# Editing a nanobody against a zebra mussel lectin

The surface this nanobody covers is a patch of strands and loops where aromatic and aliphatic side chains lie beside acidic ones. It belongs to the target, a jacalin-type lectin domain-containing protein from *Dreissena polymorpha*.

Target sequence: MISGAGTLYGNNPIHHGLVHFNTTGQNKSMIITGVKLSCGEHLMAIQMQYNNTWGEKYGLCAPDCVYPVTHVDTNEFDSTEWFNRADVSVIDGFPWALTLHTNKRHLPTCGVHSNEPNSARGASLVGIAGYSGCWLDRLQFIWS

Starting nanobody: EVQLVESGGGLVQAGGSLRLSCVASGITIDDRPLAWYRQPPGNERDWVATIYKDLLLYADSVKGRFTVSRDNAKNTLYLQMNSLEPEDTATYYCWDRRSGIWGQGTLVTVSS

A model of the two together, with the target as the first chain:
């Protein structure tokens, strides 16, 4: 179980077109109340909801990002539910698949996992950080 | 210049089989994810299958019926489609995510 910044998933080189993000600074006293995942062959975008207000979407960040998205999964919850685990598969050097777990359930997988996904665990998710472009090149979970 | 050329589409009765080919030039197919997508008439492109090294990934709708493979000597990606159903009717595309290049597509029509 980890407190603070967990594993930074992804290992391809960072290039100038990628945007760094970290949701914890601007949301320090807030709780996560939802998540929205854009999904296709792999994880395309993630958006966090803090105190019932949607934040910025990371991934699919430019008008020329015309990659197929098959669905968007939106999940919202109250203060009795929080994220405590994330399963990530890194394929082709970036976070390809993600399954988020709360204390009550697991959410639908976005992307398709490899045989041995990596699991990050903490008491409660407080934020995410990473690098994004047309998809997520790096992703890191930040735990309480 | 990356080019991908699909072939092998056609008309087939339900329950039948087809094998699609995608010949690549300008890349080597064994070191990157390559995918098949399909676009049913009047619909968006849907992901079908991806091959990357020894990893084979399939959409739930085709698992057990479709098999993706490659022949490195011919620089060719294949999609073997068995137990075809009318809902498999679509234009099938191969795609190289790293270059963003799509093939021009091959039409598969599955009649009832």
């Amino acid at each position: 179980m980890i407190s603070g910044a967990g594993t930074l998933y992804g290992n391809n080189p960072i290039h100038h077109g990628l945007v760094h993000f970290n949701t914890t600074g601007q949301n320090k006293s807030m709780i996560i109340t939802g998540v929205k995942l854009s999904c296709g062959e792999h994880l395309m975008a993630i958006q966090m909801q803090y105190n019932n207000t949607w934040g910025e979407k990371y991934g699919l960040c430019a008008p020329d990002c015309v990659y197929p998205v098959t669905h968007v999964d939106t999940n919202e919850f109250d203060s009795t539910e929080w994220f405590n685990r994330a399963d990530v598969s890194v394929i082709d050097g970036f976070p390809w698949a993600l399954t988020l777990h709360t204390n009550k359930r697991h959410l639908p997988t976005c992307g398709v996992h490899s045989n041995e996904p990596n699991s990050a665990r903490g008491a409660s998710l407080v934020g995410i950080a990473g690098y994004s472009g047309c998809w997520l090149d790096r992703l890191q979970f930040i735990w309480s | 210049e990356v080019q991908l050329v699909e072939s092998g589409g056609g008309l087939v009765q339900a329950g039948g089989s087809l094998r699609l080919s995608c010949v690549a030039s300008g890349i080597t197919i064994d070191d990157r994810p390559l995918a098949w997508y399909r676009q049913p008439p009047g619909n968006e492109r849907d992901w079908v299958a991806t091959i990357y090294k020894d990893l084979l990934l399939y959409a739930d709708s085709v698992k057990g019926r479709f098999t993706v493979s490659r022949d490195n000597a011919k620089n060719t990606l294949y999609l073997q489609m068995n137990s075809l159903e009318p809902e498999d009717t679509a234009t099938y595309y191969c795609w190289d995510r790293r270059s963003g290049i799509w093939g021009q597509g091959t039409l598969v029509t599955v009649s009832s």

Numbering runs sequentially along each chain and follows no antibody scheme. The target's strands present Ile91, Phe94 and Trp96, while its loops supply residues including Glu41, Tyr67, Asp92 and Trp135. The binder meets them with its three CDR loops and part of its framework. Every structure and binding outcome here is a computational prediction, not a measurement.

Each step edits the incumbent, the best binder design so far.

## Step 1: Thr28→Asn + Leu34→Met

Both residues sit in CDR1, and neither makes steady contact with the target. With these edits, the variant is predicted to outperform the starting design, and it becomes the incumbent.

The new side chains make no steady contact either, and binder Thr50 stops packing against target Glu41. The contacts do not explain the gain, and neither edit can be credited alone.

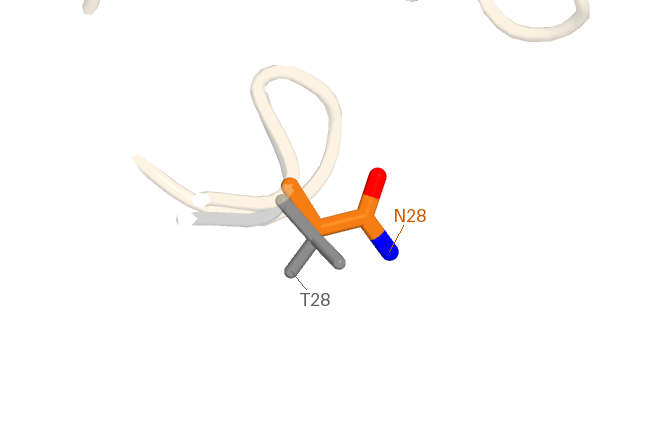
Thr28→Asn, with the old side chain gray and the new one orange; target residues, blue in close-ups, are too distant to be drawn here. Throughout, dashed lines are the polar contacts of just the one model drawn; the text counts only contacts that most of the models share.

## Step 2: Arg98→His

Arg98, in CDR3, forms a salt bridge with target Asp92. The model says this edit strengthens the interface, so it is carried forward.

His98 hydrogen-bonds to the same aspartate and rests against it. A compact ring may suit this spot better than a long, flexible arginine, even at the price of a salt bridge.

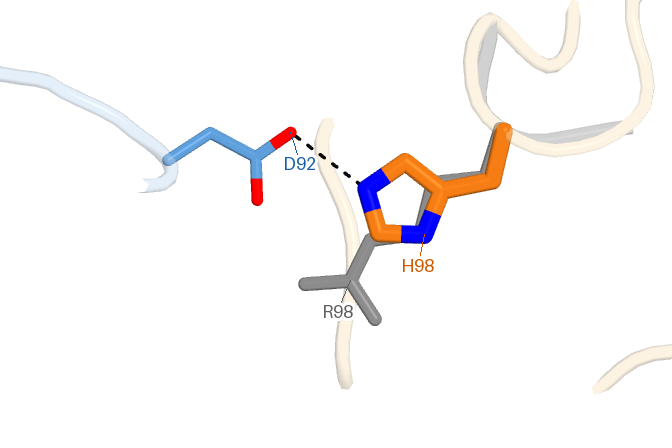
Arg98→His beside target Asp92.

## Step 3: Tyr52→Lys + Arg97→Ile

Tyr52, in CDR2, lies against target Ile91 and Asp92. Arg97, in CDR3, pairs with that aspartate and leans on target Phe94 and Trp135. Per the model, binding falls far below that of the incumbent, which stays.

The variant cannot be placed reliably, so its contacts are unknown. Losing an aromatic ring, a salt bridge or both could account for the fall.

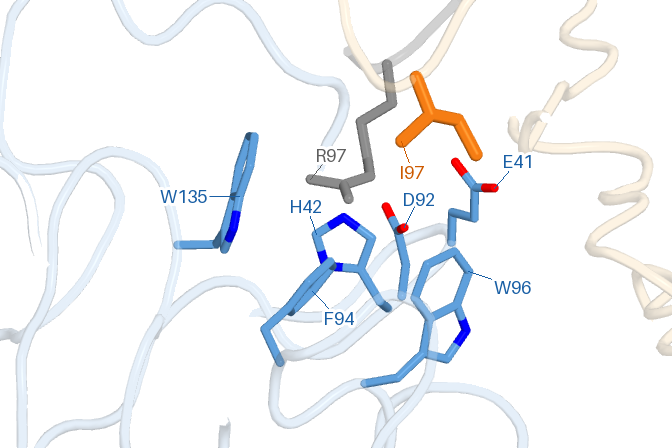
Arg97→Ile, laid onto the incumbent's pose, with target Glu41, His42, Asp92, Phe94, Trp96 and Trp135.

## Step 4: Tyr52→Ser + Arg97→His

The same two residues, which both touch target Asp92, now become a small alcohol and an imidazole. If these edits go ahead, the incumbent is expected to be the far better binder, so they are dropped.

No dependable pose emerges. Serine covers less surface than tyrosine, and histidine lacks arginine's reach and usually its charge; either shortfall may matter.

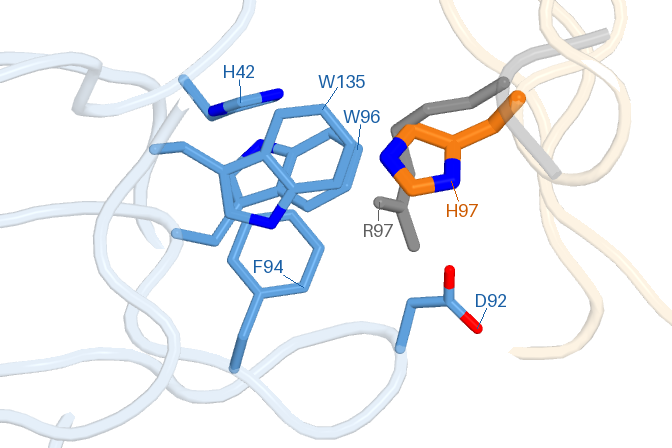
Arg97→His, superimposed on the incumbent's pose, with target His42, Asp92, Phe94, Trp96 and Trp135.

## Step 5: Pro33→Ala + Gly100→Lys

Pro33, in CDR1, sits against target Asp92 and Trp96, while Gly100, in CDR3, has no lasting contact. The model reports a stronger interface, and both edits join the incumbent.

Ala33 keeps the packing and adds a backbone hydrogen bond to target Asp92, plausibly through the amide hydrogen that proline lacks. Lys100 forms a salt bridge with target Asp64. Binder Arg97 also gains a salt bridge with target Glu41 and contact with target Trp96. Either edit, or both, could supply the benefit.

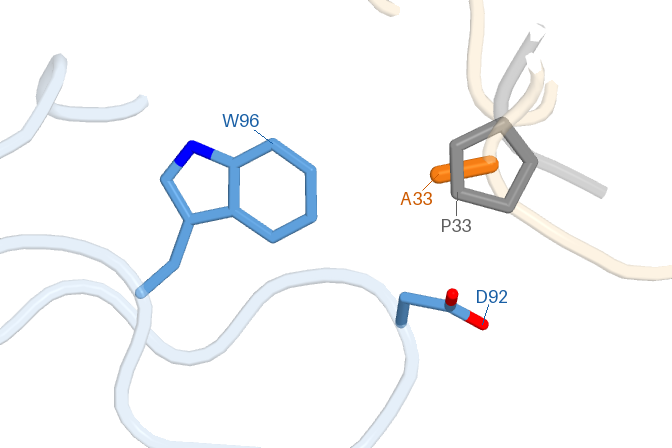
Pro33→Ala beside target Asp92 and Trp96.

## Step 6: Arg32→His + Thr50→Arg

Arg32, in CDR1, only grazes target Asp92. Thr50, in CDR2, hydrogen-bonds to target Glu41 and touches target Trp96. Modelled binding moves sharply downward, and the incumbent stands.

The model finds no convincing placement. Arginine near a glutamate looks attractive, but it may be too large for threonine's space. The edit at position 32 could also contribute.

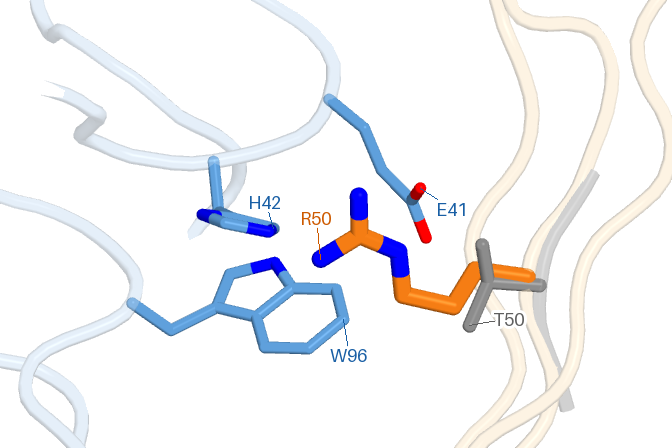
Thr50→Arg, laid onto the incumbent's pose, with target Glu41, His42 and Trp96.

## Step 7: Tyr52→Leu + Arg97→Ser

Tyr52 still covers target Ile91 and Asp92. Arg97 now engages target Glu41, His42, Tyr67, Phe94, Trp96 and Trp135. Should these edits go ahead, the incumbent is predicted to bind far better, so it is retained.

The variant's pose is uncertain. Serine could hardly replace an arginine that offers both charge to an acid and a broad surface to aromatic rings, although that loss is not separated from the tyrosine's.

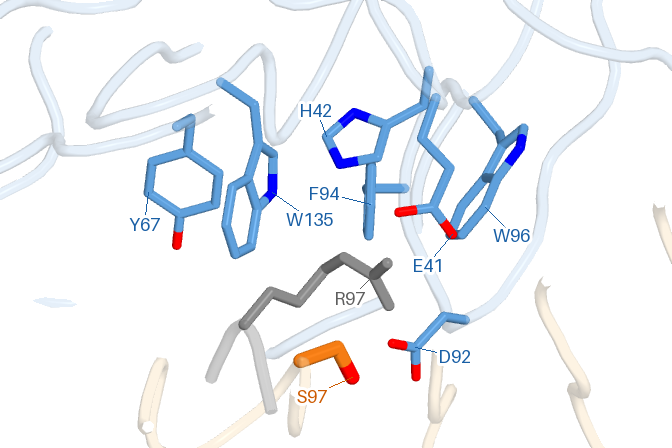
Arg97→Ser, overlaid on the incumbent's pose, with target Glu41, His42, Tyr67, Asp92, Phe94, Trp96 and Trp135.

## Step 8: Trp95→Val

Trp95, in CDR3, rests on target Tyr67. The model says the edit weakens the interface, and tryptophan stays.

Val95 still touches that tyrosine, but probably buries much less of it than a broad indole does. A contact can survive while losing some of its value.

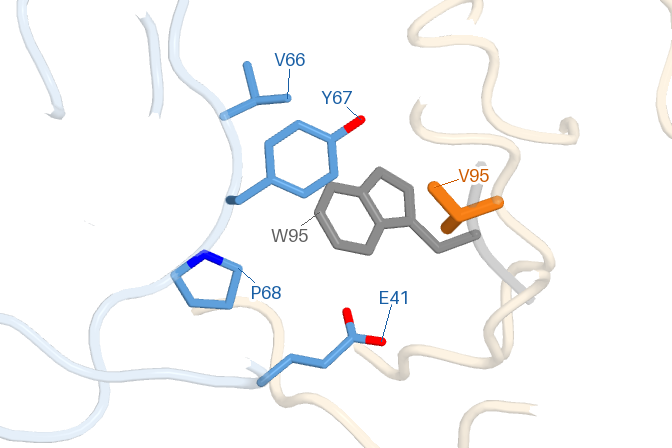
Trp95→Val with target Glu41, Val66, Tyr67 and Pro68.

## Step 9: Thr50→Leu + Leu55→Ser

In CDR2, Thr50 contacts target Glu41 and Trp96, and Leu55 meets target Ile91. Relative to the incumbent, computed binding drops steeply, and neither edit is kept.

There is no trustworthy pose to inspect. Leucine's side chain cannot make threonine's hydrogen bond, and serine offers little to a hydrophobic isoleucine, so either edit could be responsible.

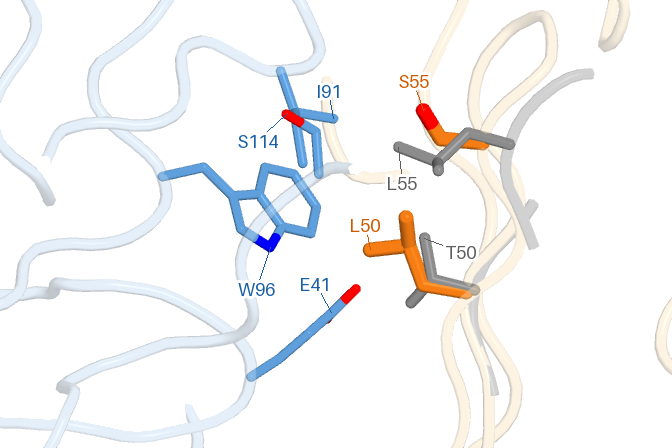
Thr50→Leu + Leu55→Ser, laid onto the incumbent's pose, with target Glu41, Ile91, Trp96 and Ser114.

## Step 10: Asp31→Asn

Asp31, in CDR1, just brushes target Asp92. If this edit is made, the variant is expected to roughly match the incumbent, which keeps its place.

Asn31 makes the same glancing contact. Removing a negative charge near an acid might seem useful, but the two are probably too loosely associated for it to matter.

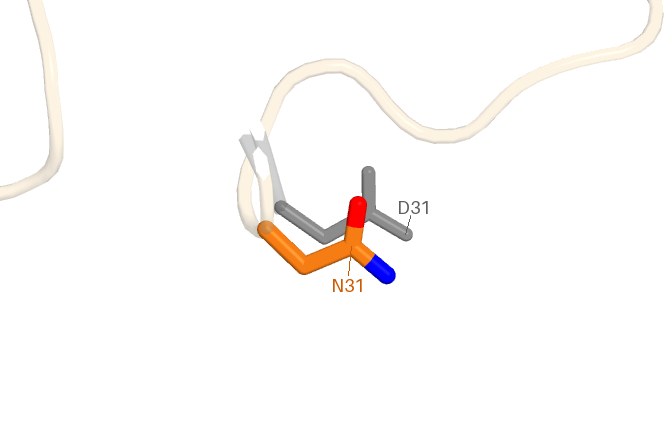
Asp31→Asn, with no target residue near enough to be drawn.

## Step 11: Asp31→Gly + Tyr52→Arg

Asp31 lies at the fringe of target Asp92, while Tyr52 packs against both that residue and target Ile91. The model finds a weaker interface, so the incumbent is unchanged.

Gly31 has no steady contact. Arg52 forms a salt bridge with target Asp92 and trades target Ile91 for Trp96, and the pose shifts. Binder Tyr37, Thr50 and Lys100 gain contacts, but binder Ala33 loses its backbone hydrogen bond and its packing. The rearrangement seems to cost more than the new charge pair returns.

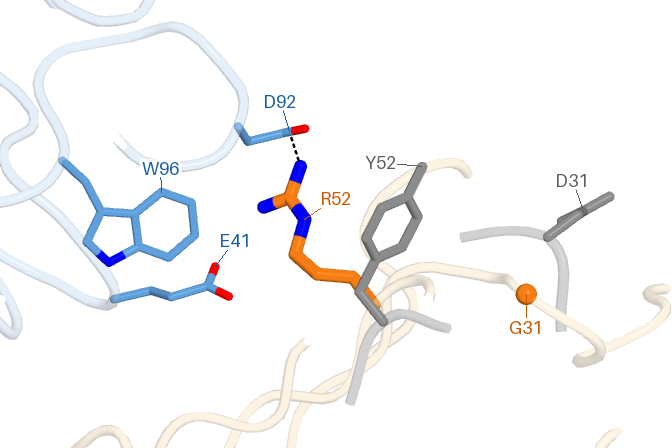
Asp31→Gly + Tyr52→Arg, with the old binder laid onto the new pose, beside target Glu41, Asp92 and Trp96.

## Step 12: Ala33→Asn

Ala33 nestles against target Asp92 and Trp96, bonding to the aspartate through its backbone. Per the model, binding moves downward, and alanine remains.

Asn33 keeps the packing and hydrogen-bonds to the aspartate, but the backbone bond disappears. Binder Arg97 also loses target Trp135, and binder Lys100 loses its salt bridge. The larger side chain may nudge the binder enough to disturb CDR3.

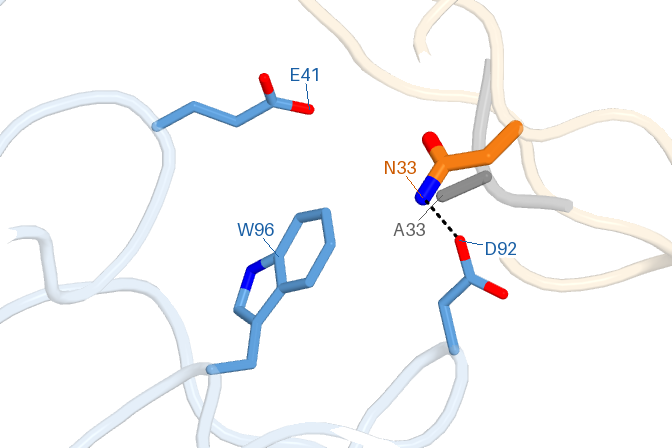
Ala33→Asn with target Glu41, Asp92 and Trp96.

## Step 13: Ala35→Leu

Ala35, in CDR1, scarcely reaches target Glu41. If leucine goes in, the incumbent is predicted to be much the better binder, so the edit is discarded.

Leu35 presses on that glutamate. Binder His98 and Lys100 gain packing, but binder Arg97 loses its salt bridge to the glutamate, binder Tyr37 stops packing against it, and binder Leu57 leaves target Trp96. The added bulk likely crowds the polar network around the acid.

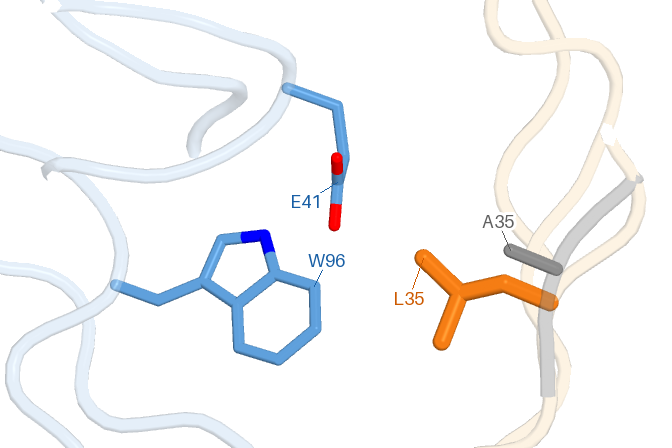
Ala35→Leu beside target Glu41 and Trp96.

## Step 14: Ala35→Tyr + Thr50→Phe

Both residues face target Glu41, the alanine touching lightly and the threonine hydrogen-bonding. The model says these edits greatly weaken the interface, and the incumbent carries on.

No clear binding arrangement is found. Two aromatic rings probably overfill this space while removing threonine's hydroxyl, which fits the earlier results with larger residues at both positions.

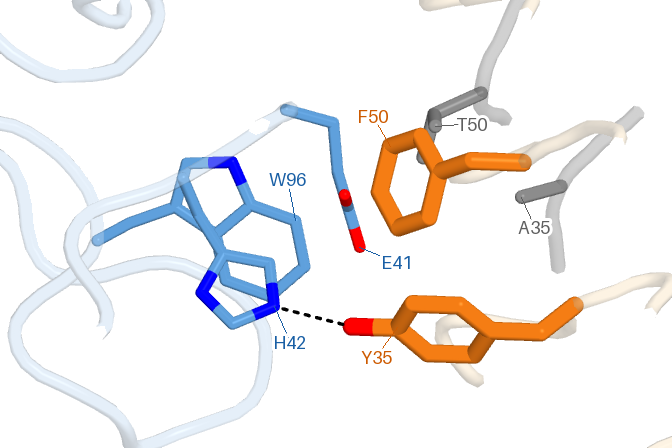
Ala35→Tyr + Thr50→Phe with target Glu41, His42 and Trp96.

## Step 15: Tyr52→His

Here Tyr52, the neighbour of target Ile91 and Asp92, changes alone. Modelled binding moves neither clearly up nor down, so tyrosine stays.

His52 keeps both contacts, suggesting that another flat ring can do tyrosine's job.

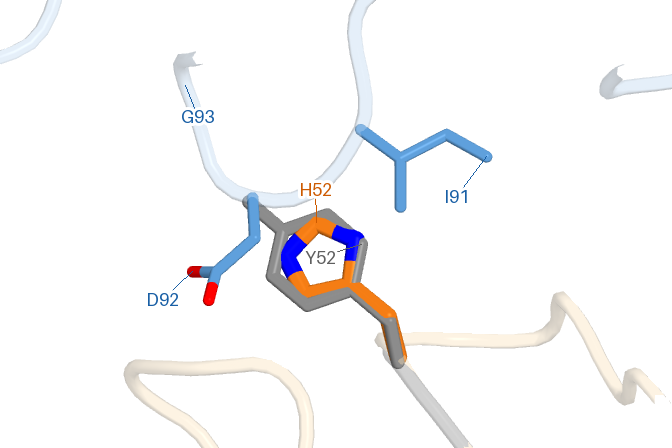
Tyr52→His with target Ile91, Asp92 and Gly93.

## Step 16: Tyr52→Phe + Leu57→Phe

In CDR2, Tyr52 meets target Ile91 and Asp92, and Leu57 lies on target Trp96 and Val112. With both edits, the variant is predicted to bind about as well as the incumbent, which is retained.

Both phenylalanines preserve the old contacts, and Phe57 adds target Ile91. Binder Trp102 gains target Tyr67, while binder Trp47 loses target Val112 and binder Lys100 loses its salt bridge. Gains and losses may cancel, and the tyrosine hydroxyl appears dispensable.

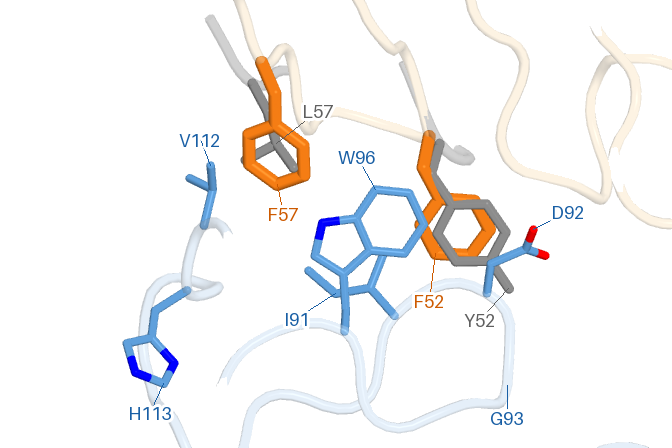
Tyr52→Phe + Leu57→Phe with target Ile91, Asp92, Gly93, Trp96, Val112 and His113.

## The resulting design

The best design comes from step 5 and carries Thr28→Asn + Pro33→Ala + Leu34→Met + Arg98→His + Gly100→Lys. It is predicted to bind far better than the start, and its interface is modelled with confidence.

Final sequence: EVQLVESGGGLVQAGGSLRLSCVASGINIDDRAMAWYRQPPGNERDWVATIYKDLLLYADSVKGRFTVSRDNAKNTLYLQMNSLEPEDTATYYCWDRHSKIWGQGTLVTVSS

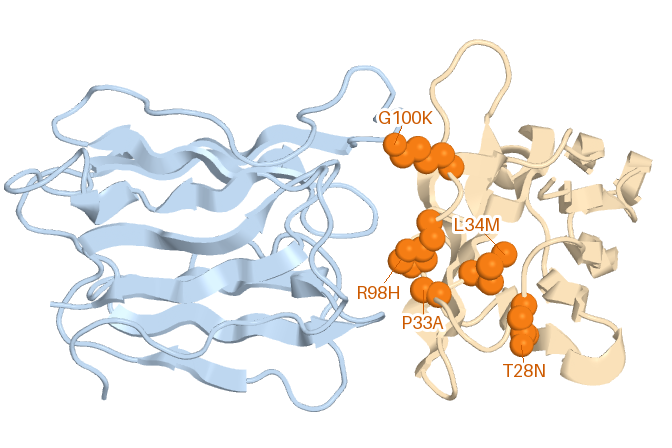
The whole final complex, with the target pale blue, the binder pale orange and side chains that differ from the start as orange spheres.

## What this target wants from a binder

The predictions favor polar partners for the target's acids. Target Glu41 takes hydrogen bonds from binder Tyr37, Trp47 and Thr50, plus a salt bridge from Arg97, which also lies against the target's aromatic rings. Target Asp92 suits histidine at binder position 98 and alanine's backbone at 33. Binder Lys100 reaches target Asp64, though its separate worth is untested.

Around these, the predictions favor broad packing: tryptophan at binder position 95, a flat ring at 52, and hydrophobic side chains at 55 and 57.

They argue against bulk at binder position 35, asparagine at 33 and valine at 95. Enlarging Thr50 or replacing Arg97 also looks costly, although that evidence comes only from paired edits. On this surface, a new contact is unlikely to improve predicted binding if it displaces those around target Glu41 and Asp92.